Substitutions in a nanobody against a Lokiarchaeota Roadblock/LC7 protein

The target is a Roadblock/LC7 domain-containing protein from a Candidatus Lokiarchaeota archaeon.

Target sequence: MRIINFNVNEVQRGMNDIVENSDICGSILCSQEGLIIVDTFGYDSIYNTETISAMSASMIHEHNYGFIPPEEIILIYNNEKIVIRNIFLEEKDQEFLLISIIPINMRYFKRKVNKLEKIIKDNL

Starting nanobody, numbered sequentially along the chain: QVQLVESGGGLVQAGGSLRLSCAASGFTISGALLAWYRQAPGKEREWVAAIYPDRDSTKYADSVKGRFTISRDNAKNTVYLQMNSLKPEDTAVYYCYVVGNNIYWGQGTQVTVSA

Structure prediction before any mutation:
Amino acid sequence: MRIINFNVNEVQRGMNDIVENSDICGSILCSQEGLIIVDTFGYDSIYNTETISAMSASMIHEHNYGFIPPEEIILIYNNEKIVIRNIFLEEKDQEFLLISIIPINMRYFKRKVNKLEKIIKDNL
Amino acid sequence: QVQLVESGGGLVQAGGSLRLSCAASGFTISGALLAWYRQAPGKEREWVAAIYPDRDSTKYADSVKGRFTISRDNAKNTVYLQMNSLKPEDTAVYYCYVVGNNIYWGQGTQVTVSA
Repeated sequence: MRIINFNVNEVQRGMNDIVENSDICGSILCSQEGLIIVDTFGYDSIYNTETISAMSASMIHEHNYGFIPPEEIILIYNNEKIVIRNIFLEEKDQEFLLISIIPINMRYFKRKVNKLEKIIKDNL
Repeated sequence: QVQLVESGGGLVQAGGSLRLSCAASGFTISGALLAWYRQAPGKEREWVAAIYPDRDSTKYADSVKGRFTISRDNAKNTVYLQMNSLKPEDTAVYYCYVVGNNIYWGQGTQVTVSA
């Protein structure tokens, strides 16, 4: 049996705080297969988070350069971006996807996505 | 003391069935995301099935849909994988995966499906 120290409640709280104090529409932490671990969207959100996480997992696996998966995919739509970041924790042999929905005109969005990633890494 | 104990693996002929169990102790699976993964020799670990804590929504990999069923028994603190119509391609070590306060991986149980 392996136990990975991953304080899910602290990650949820930290991600909620960053999303609530920014223009980010919401963020999802999921497994490489799209299984949702943390979700900052409300239950009655207009976003179908299960569909978004499944699509994001498919995108990461379908766009390998040779045998190397992308570190980040950005899908640009008329009013928003979906930023899919592959987070590999080599020391713990764990891979996660950080998926963020971001308004198209948000400035410095990568800085905010980096803060989300730091919350995840600091609690692993 | 925290434990995840998988059982129910073994050798079975193609077309047969097995039921895997993963019993948790030292923490509760109530409110946890529960899943099964498998890994065949020389291959990457792949997801098989999951059951979410809310509404007991279930999801399956395409390769097992209609043949495998994930379920939970919160009173017994146990997650199950019923595997029917087994194929040689299902041969792998099967791992229990739990996302609660932490992420827990079982040690795995071997499933071997002979032609």

All structures and binding changes here are computational predictions, not measurements.

Trial 1. Y52M/R55I, in CDR2, is predicted to impair binding relative to the starting design, the first baseline. Binder Tyr52 packs against target Ile36 and hydrogen-bonds to its backbone, while Arg55 hydrogen-bonds to target Tyr43. Methionine lies against target Leu35 and Ile36, but neither new side chain keeps its predecessor's bond. These losses probably outweigh a new hydrogen bond from binder Trp105 to target Gln94.

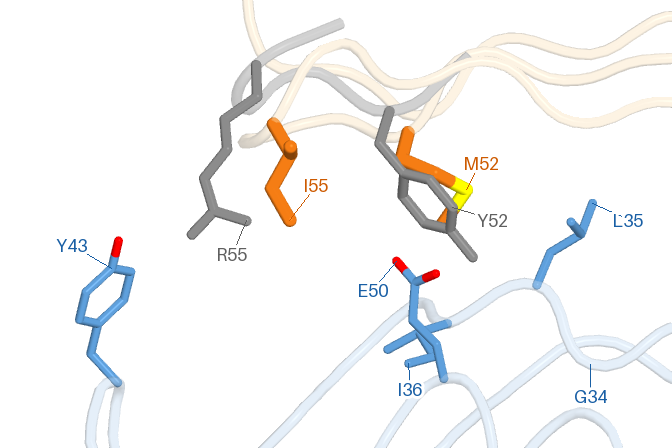
Y52M/R55I near target Leu35, Ile36 and Tyr43, with old side chains gray, new ones orange and target residues blue. Dashes in these pictures mark polar contacts in a single prediction; only those that persist from model to model count as bonds in the text.

Trial 2. N102L, in CDR3, is far inferior by the score. Binder Asn102 rests against target Ile3 and hydrogen-bonds to the backbone of Phe6. With leucine the model cannot place the nanobody reliably, perhaps because a hydrocarbon side chain cannot satisfy that backbone.

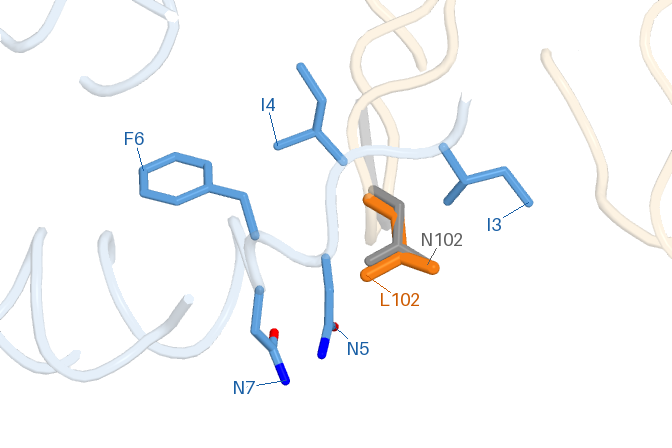
N102L beside target Ile3 through Asn7.

Trial 3. I103T is predicted to impair binding severely. Binder Ile103, in CDR3, pairs its backbone with that of target Ile4 and packs against Ile4, Phe6 and Phe96. Threonine keeps the branched shape but is smaller and polar, which likely suits this hydrophobic patch poorly. No dependable complex emerges.

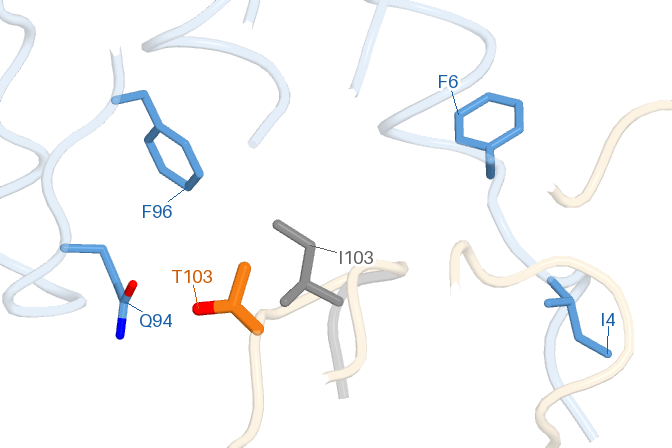
I103T with target Ile4, Phe6, Gln94 and Phe96.

Trial 4. A50M/Y104W is much inferior by the score. Binder Ala50 in CDR2 touches target Leu35, and Tyr104 in CDR3 lies against target Ile3. Both substitutions add bulk at existing contacts, so crowding is plausible, but the binding mode becomes uncertain and neither can be singled out.

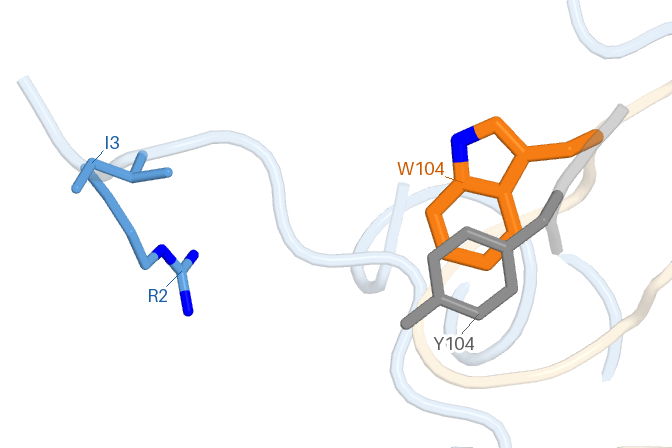
Y104W beside target Arg2 and Ile3.

Trial 5. Y104S is predicted to improve binding and becomes the baseline. Serine only grazes target Arg2 and Ile3, giving up the tyrosine's packing. Elsewhere, binder Leu33 meets target Ile37, and framework Tyr37 gains a hydrogen bond to target Ser31 and packing with Leu35. Binder Ala50 loosens from target Leu35, Asn102 loses its bond to target Phe6, and Ile103 stops packing against target Ile4. Removing the ring may let the nanobody settle more favorably.

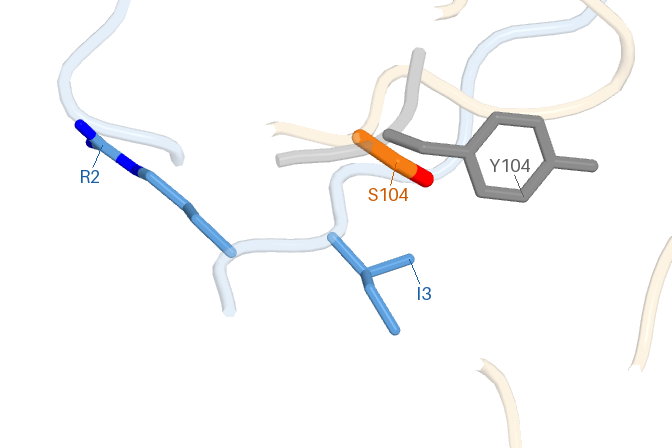
Y104S beside target Arg2 and Ile3.

Trial 6. V99I, in CDR3, is predicted to impair binding greatly. Binder Val99 sits against target Phe6 and Val8. Isoleucine preserves the hydrophobic character and adds just one carbon, yet the model finds no convincing arrangement. The contacts offer no clear explanation.

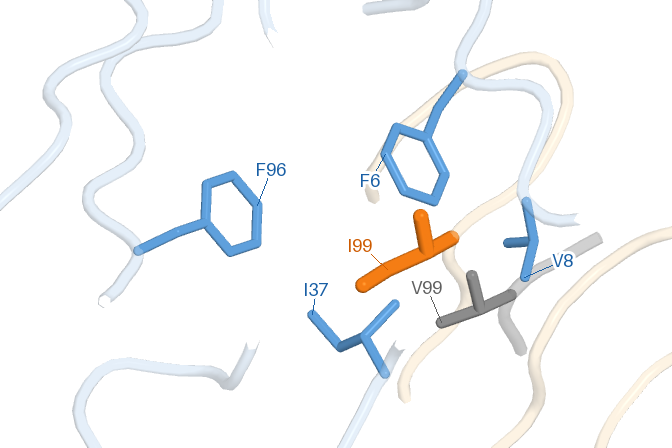
V99I with target Phe6, Val8, Ile37 and Phe96.

Trial 7. By the score, S104P is far inferior. Binder Ser104 has little contact with target Arg2 and Ile3 to lose, but proline leaves the complex poorly defined. Its rigid ring and missing amide hydrogen may distort the end of CDR3, next to the backbone pairing of binder Ile103 with target Ile4.

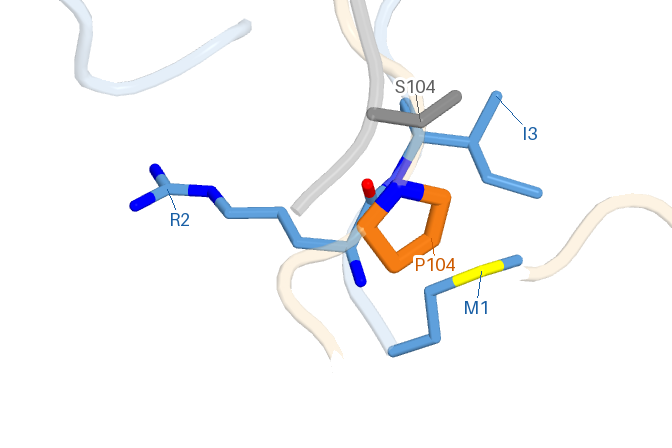
S104P laid onto the earlier design's pose, near target Met1, Arg2 and Ile3.

Trial 8. D54E/V99I is predicted to impair binding sharply, again without a trustworthy pose. Binder Asp54, in CDR2, has no stable target contact, while Val99 touches target Phe6 and Val8. The result resembles that of V99I alone, so lengthening the acidic side chain provides no evident rescue.

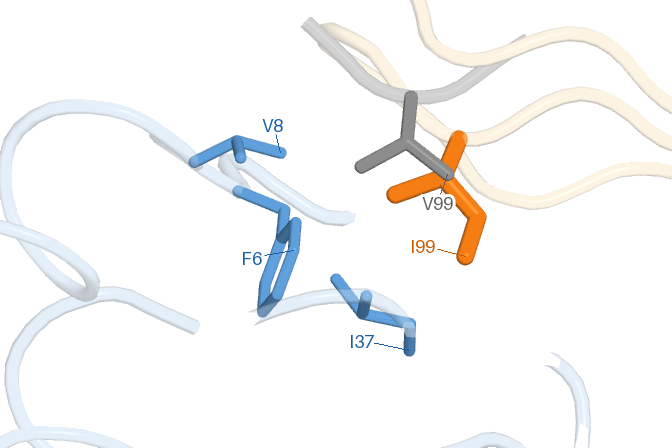
V99I with target Phe6, Val8 and Ile37.

Trial 9. A50S/I103R is greatly inferior by the score, and its placement is unresolved. Serine adds a hydroxyl where binder Ala50 brushes target Leu35. Arginine puts a long, charged side chain where binder Ile103 meets target Phe6 and Phe96. Either could be a poor match for its nonpolar surroundings.

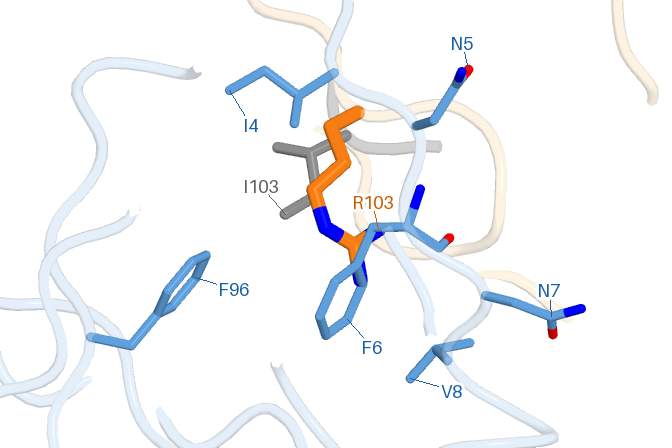
I103R laid onto the earlier design's pose, near target Ile4, Phe6, Val8 and Phe96.

Trial 10. Y52I is predicted to impair binding substantially, and the model no longer settles on a complex. Isoleucine lacks both the ring that binder Tyr52 lays against target Ile36 and the hydroxyl that can bond to its backbone. Together with trial 1, this suggests that hydrophobicity alone is insufficient here.

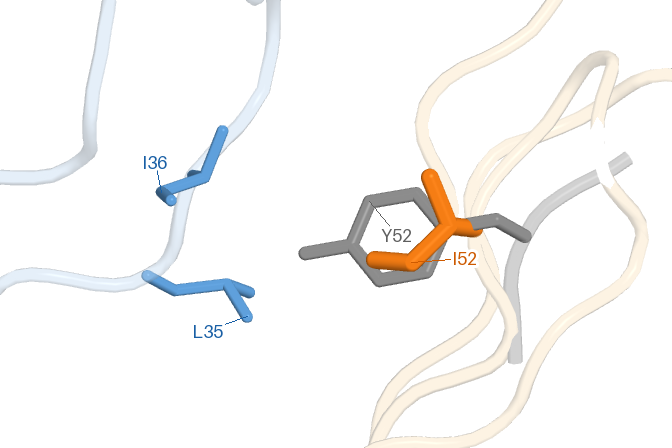
Y52I laid onto the earlier design's pose, beside target Leu35 and Ile36.

Trial 11. The score rates Y97H as far inferior. Binder Tyr97, at the base of CDR3, packs against target Leu35. The smaller, more polar histidine may cover that leucine less well, although no reliable structure is obtained to check this.

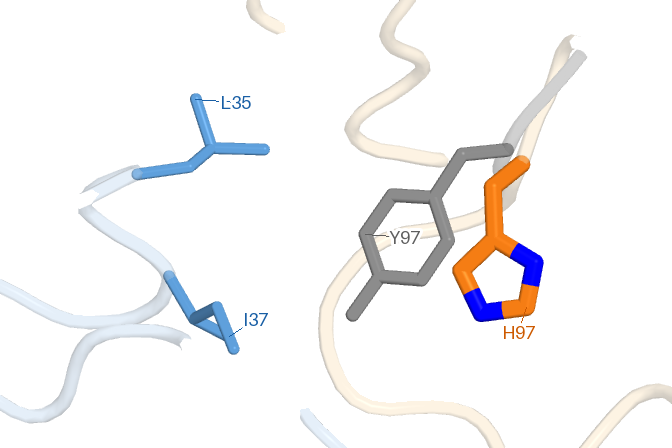
Y97H laid onto the earlier design's pose, near target Leu35 and Ile37.

Trial 12. A50M alone is predicted to impair binding severely and leaves the docking uncertain. Binder Ala50 makes only slight contact with target Leu35, but that does not appear to signal room for methionine. The substitution may therefore also have contributed to the result of trial 4.

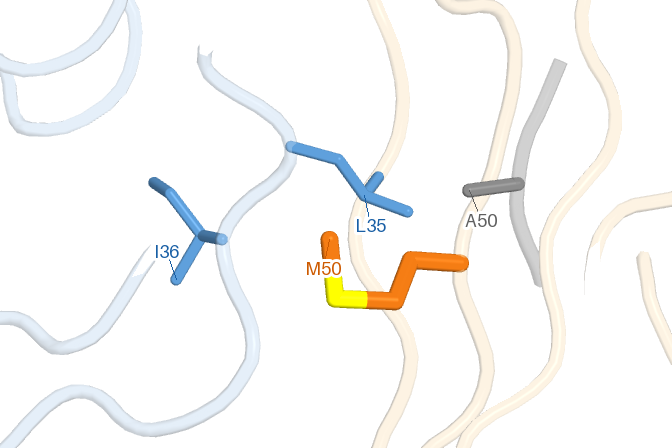
A50M beside target Leu35 and Ile36.

Trial 13. R55N/V99I is superior by the score, and both substitutions enter the baseline. Binder Arg55 no longer has a persistent target contact at this stage, and asparagine makes none. The nanobody shifts, with Ile99 packing against target Val8 and Ile37 where valine touched Phe6 and Val8. Binder Ala50 regains target Leu35, while binder Val2, Lys59 and Tyr97 lose packing with target Ile3, Glu50 and Leu35, respectively. Since V99I alone was unfavorable, Asn55 seems to matter in this combination, though the contacts do not show how, and R55N is untested alone.

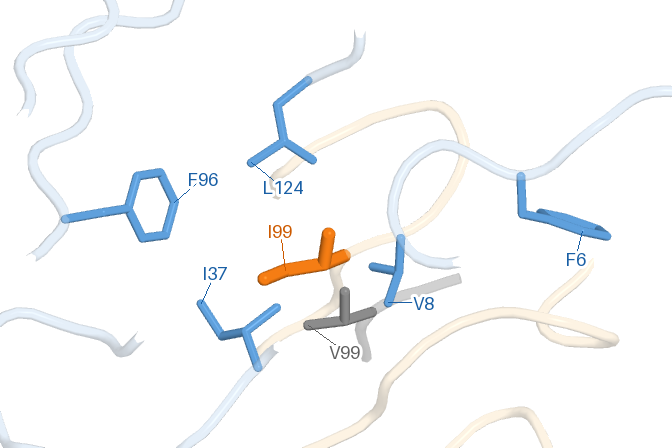
V99I with target Phe6, Val8, Ile37, Phe96 and Leu124.

Trial 14. I103Y is predicted to impair binding greatly. In the shifted pose, binder Ile103 lies against target Phe96 and the side chains of Lys92 and Gln94. Tyrosine yields no credible complex, suggesting that its larger, hydroxyl-bearing ring fits this site less well than a compact aliphatic group.

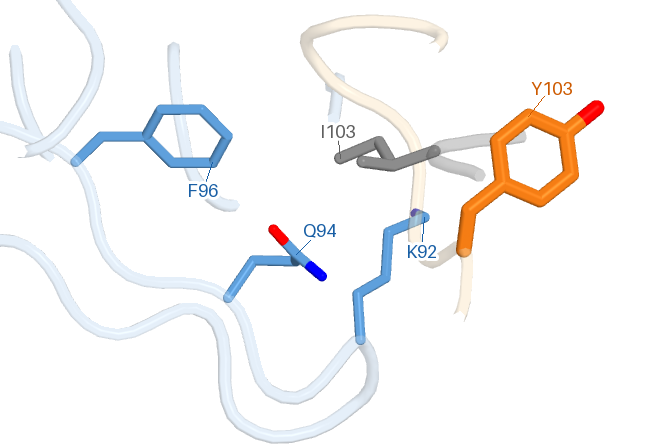
I103Y laid onto the earlier design's pose, near target Lys92, Gln94 and Phe96.

Trial 15. L34A, in CDR1, is far superior by the score and joins the baseline. Neither leucine nor alanine has a lasting target contact. Nearby, however, binder Thr28 now packs against target Ile3 and hydrogen-bonds through backbone to Asn5, and binder Ser30 pairs its backbone with that of target Asn5. Binder Trp47 loses its packing with target Glu33. The smaller side chain probably acts indirectly, letting CDR1 lie along the target's N-terminal segment.

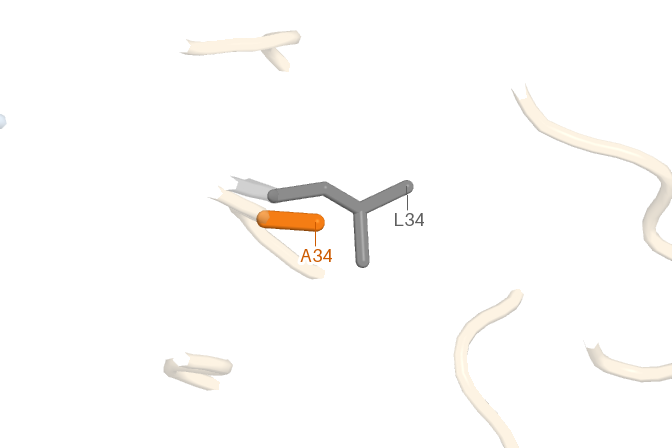
L34A, with no target residue close enough to be drawn.

Trial 16. G31R/N101L is predicted to impair binding heavily, leaving no well-defined pose. Binder Gly31, in CDR1, just reaches target Ile4 and Asn5, where arginine could crowd the loop. Binder Asn101, in CDR3, hydrogen-bonds to target Asn5 and makes backbone-mediated bonds to Asn5 and Asn7, and leucine removes its polar side chain. The two effects cannot be separated.

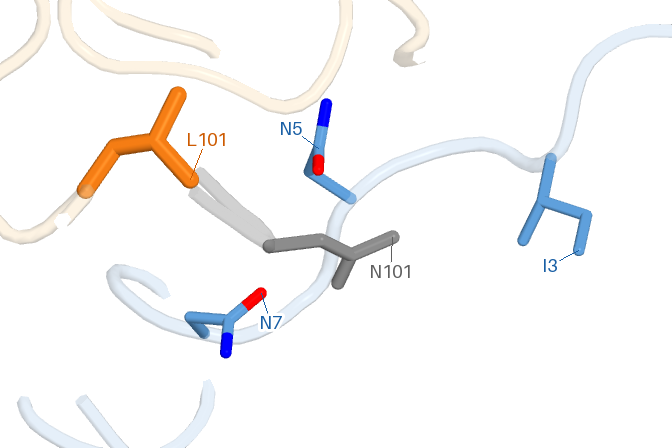
N101L laid onto the earlier design's pose, near target Ile3, Asn5 and Asn7.

Trial 17. A32I/I103N is much inferior by the score. Binder Ala32, in CDR1, packs against target Asn5, and Ile103 against target Lys92, Gln94 and Phe96. The nanobody moves, neither new residue holds a contact, and binder Thr28 and Ser30 lose their grip on target Ile3 and Asn5. Added bulk at position 32, polarity at 103, or both may be responsible.

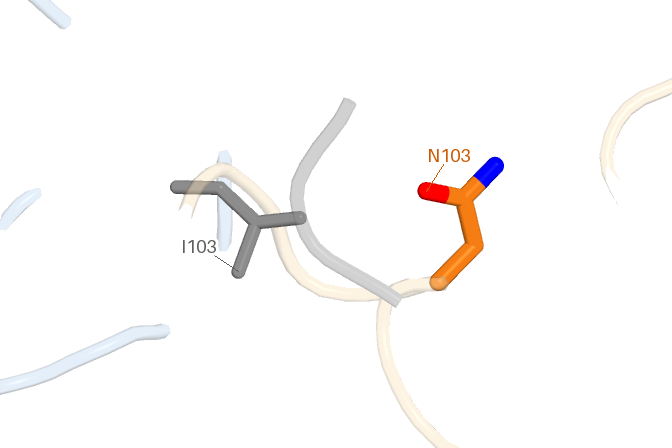
I103N with the old binder laid onto the new pose and no target residue close enough to be drawn.

The best design is that of trial 15, carrying L34A/R55N/V99I/Y104S. It is far superior to the starting nanobody by the score, and its interface is predicted with confidence.

Final sequence: QVQLVESGGGLVQAGGSLRLSCAASGFTISGALAAWYRQAPGKEREWVAAIYPDNDSTKYADSVKGRFTISRDNAKNTVYLQMNSLKPEDTAVYYCYVIGNNISWGQGTQVTVSA

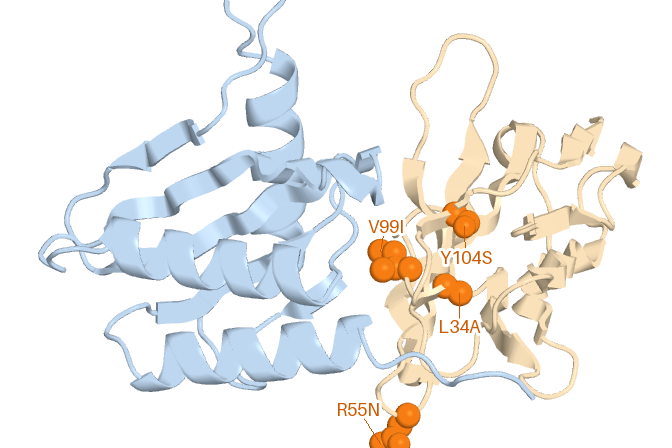
The final complex, with the target pale blue, the binder pale orange and side chains that differ from the start as orange spheres.

The predictions favor a binder that combines hydrogen bonding along the target's N-terminal segment with closely fitted hydrophobic packing. Binder Thr28, Ser30 and Asn101 supply the bonds to target Asn5 and Asn7, with small residues at binder positions 31 and 32. Medium-sized aliphatic side chains, binder Leu33, Ile99 and Ile103, together cover target Val8, Ile37, Phe96 and Leu124, although Ile99 is favored only alongside Asn55. Target Leu35 is met by binder Tyr37, Trp47 and a small Ala50. Binder tyrosines 37 and 52 combine packing with hydrogen bonds, to target Ser31 and Glu33 and to the Ile36 backbone, respectively, while binder Lys59 forms a salt bridge with target Glu50.

Small residues at binder positions 34 and 104 are favored despite little or no direct contact. The predictions argue against bulk at 50, proline at 104, histidine at 97, aliphatic replacements for Tyr52 or Asn102, and polar, charged or aromatic replacements for Ile103.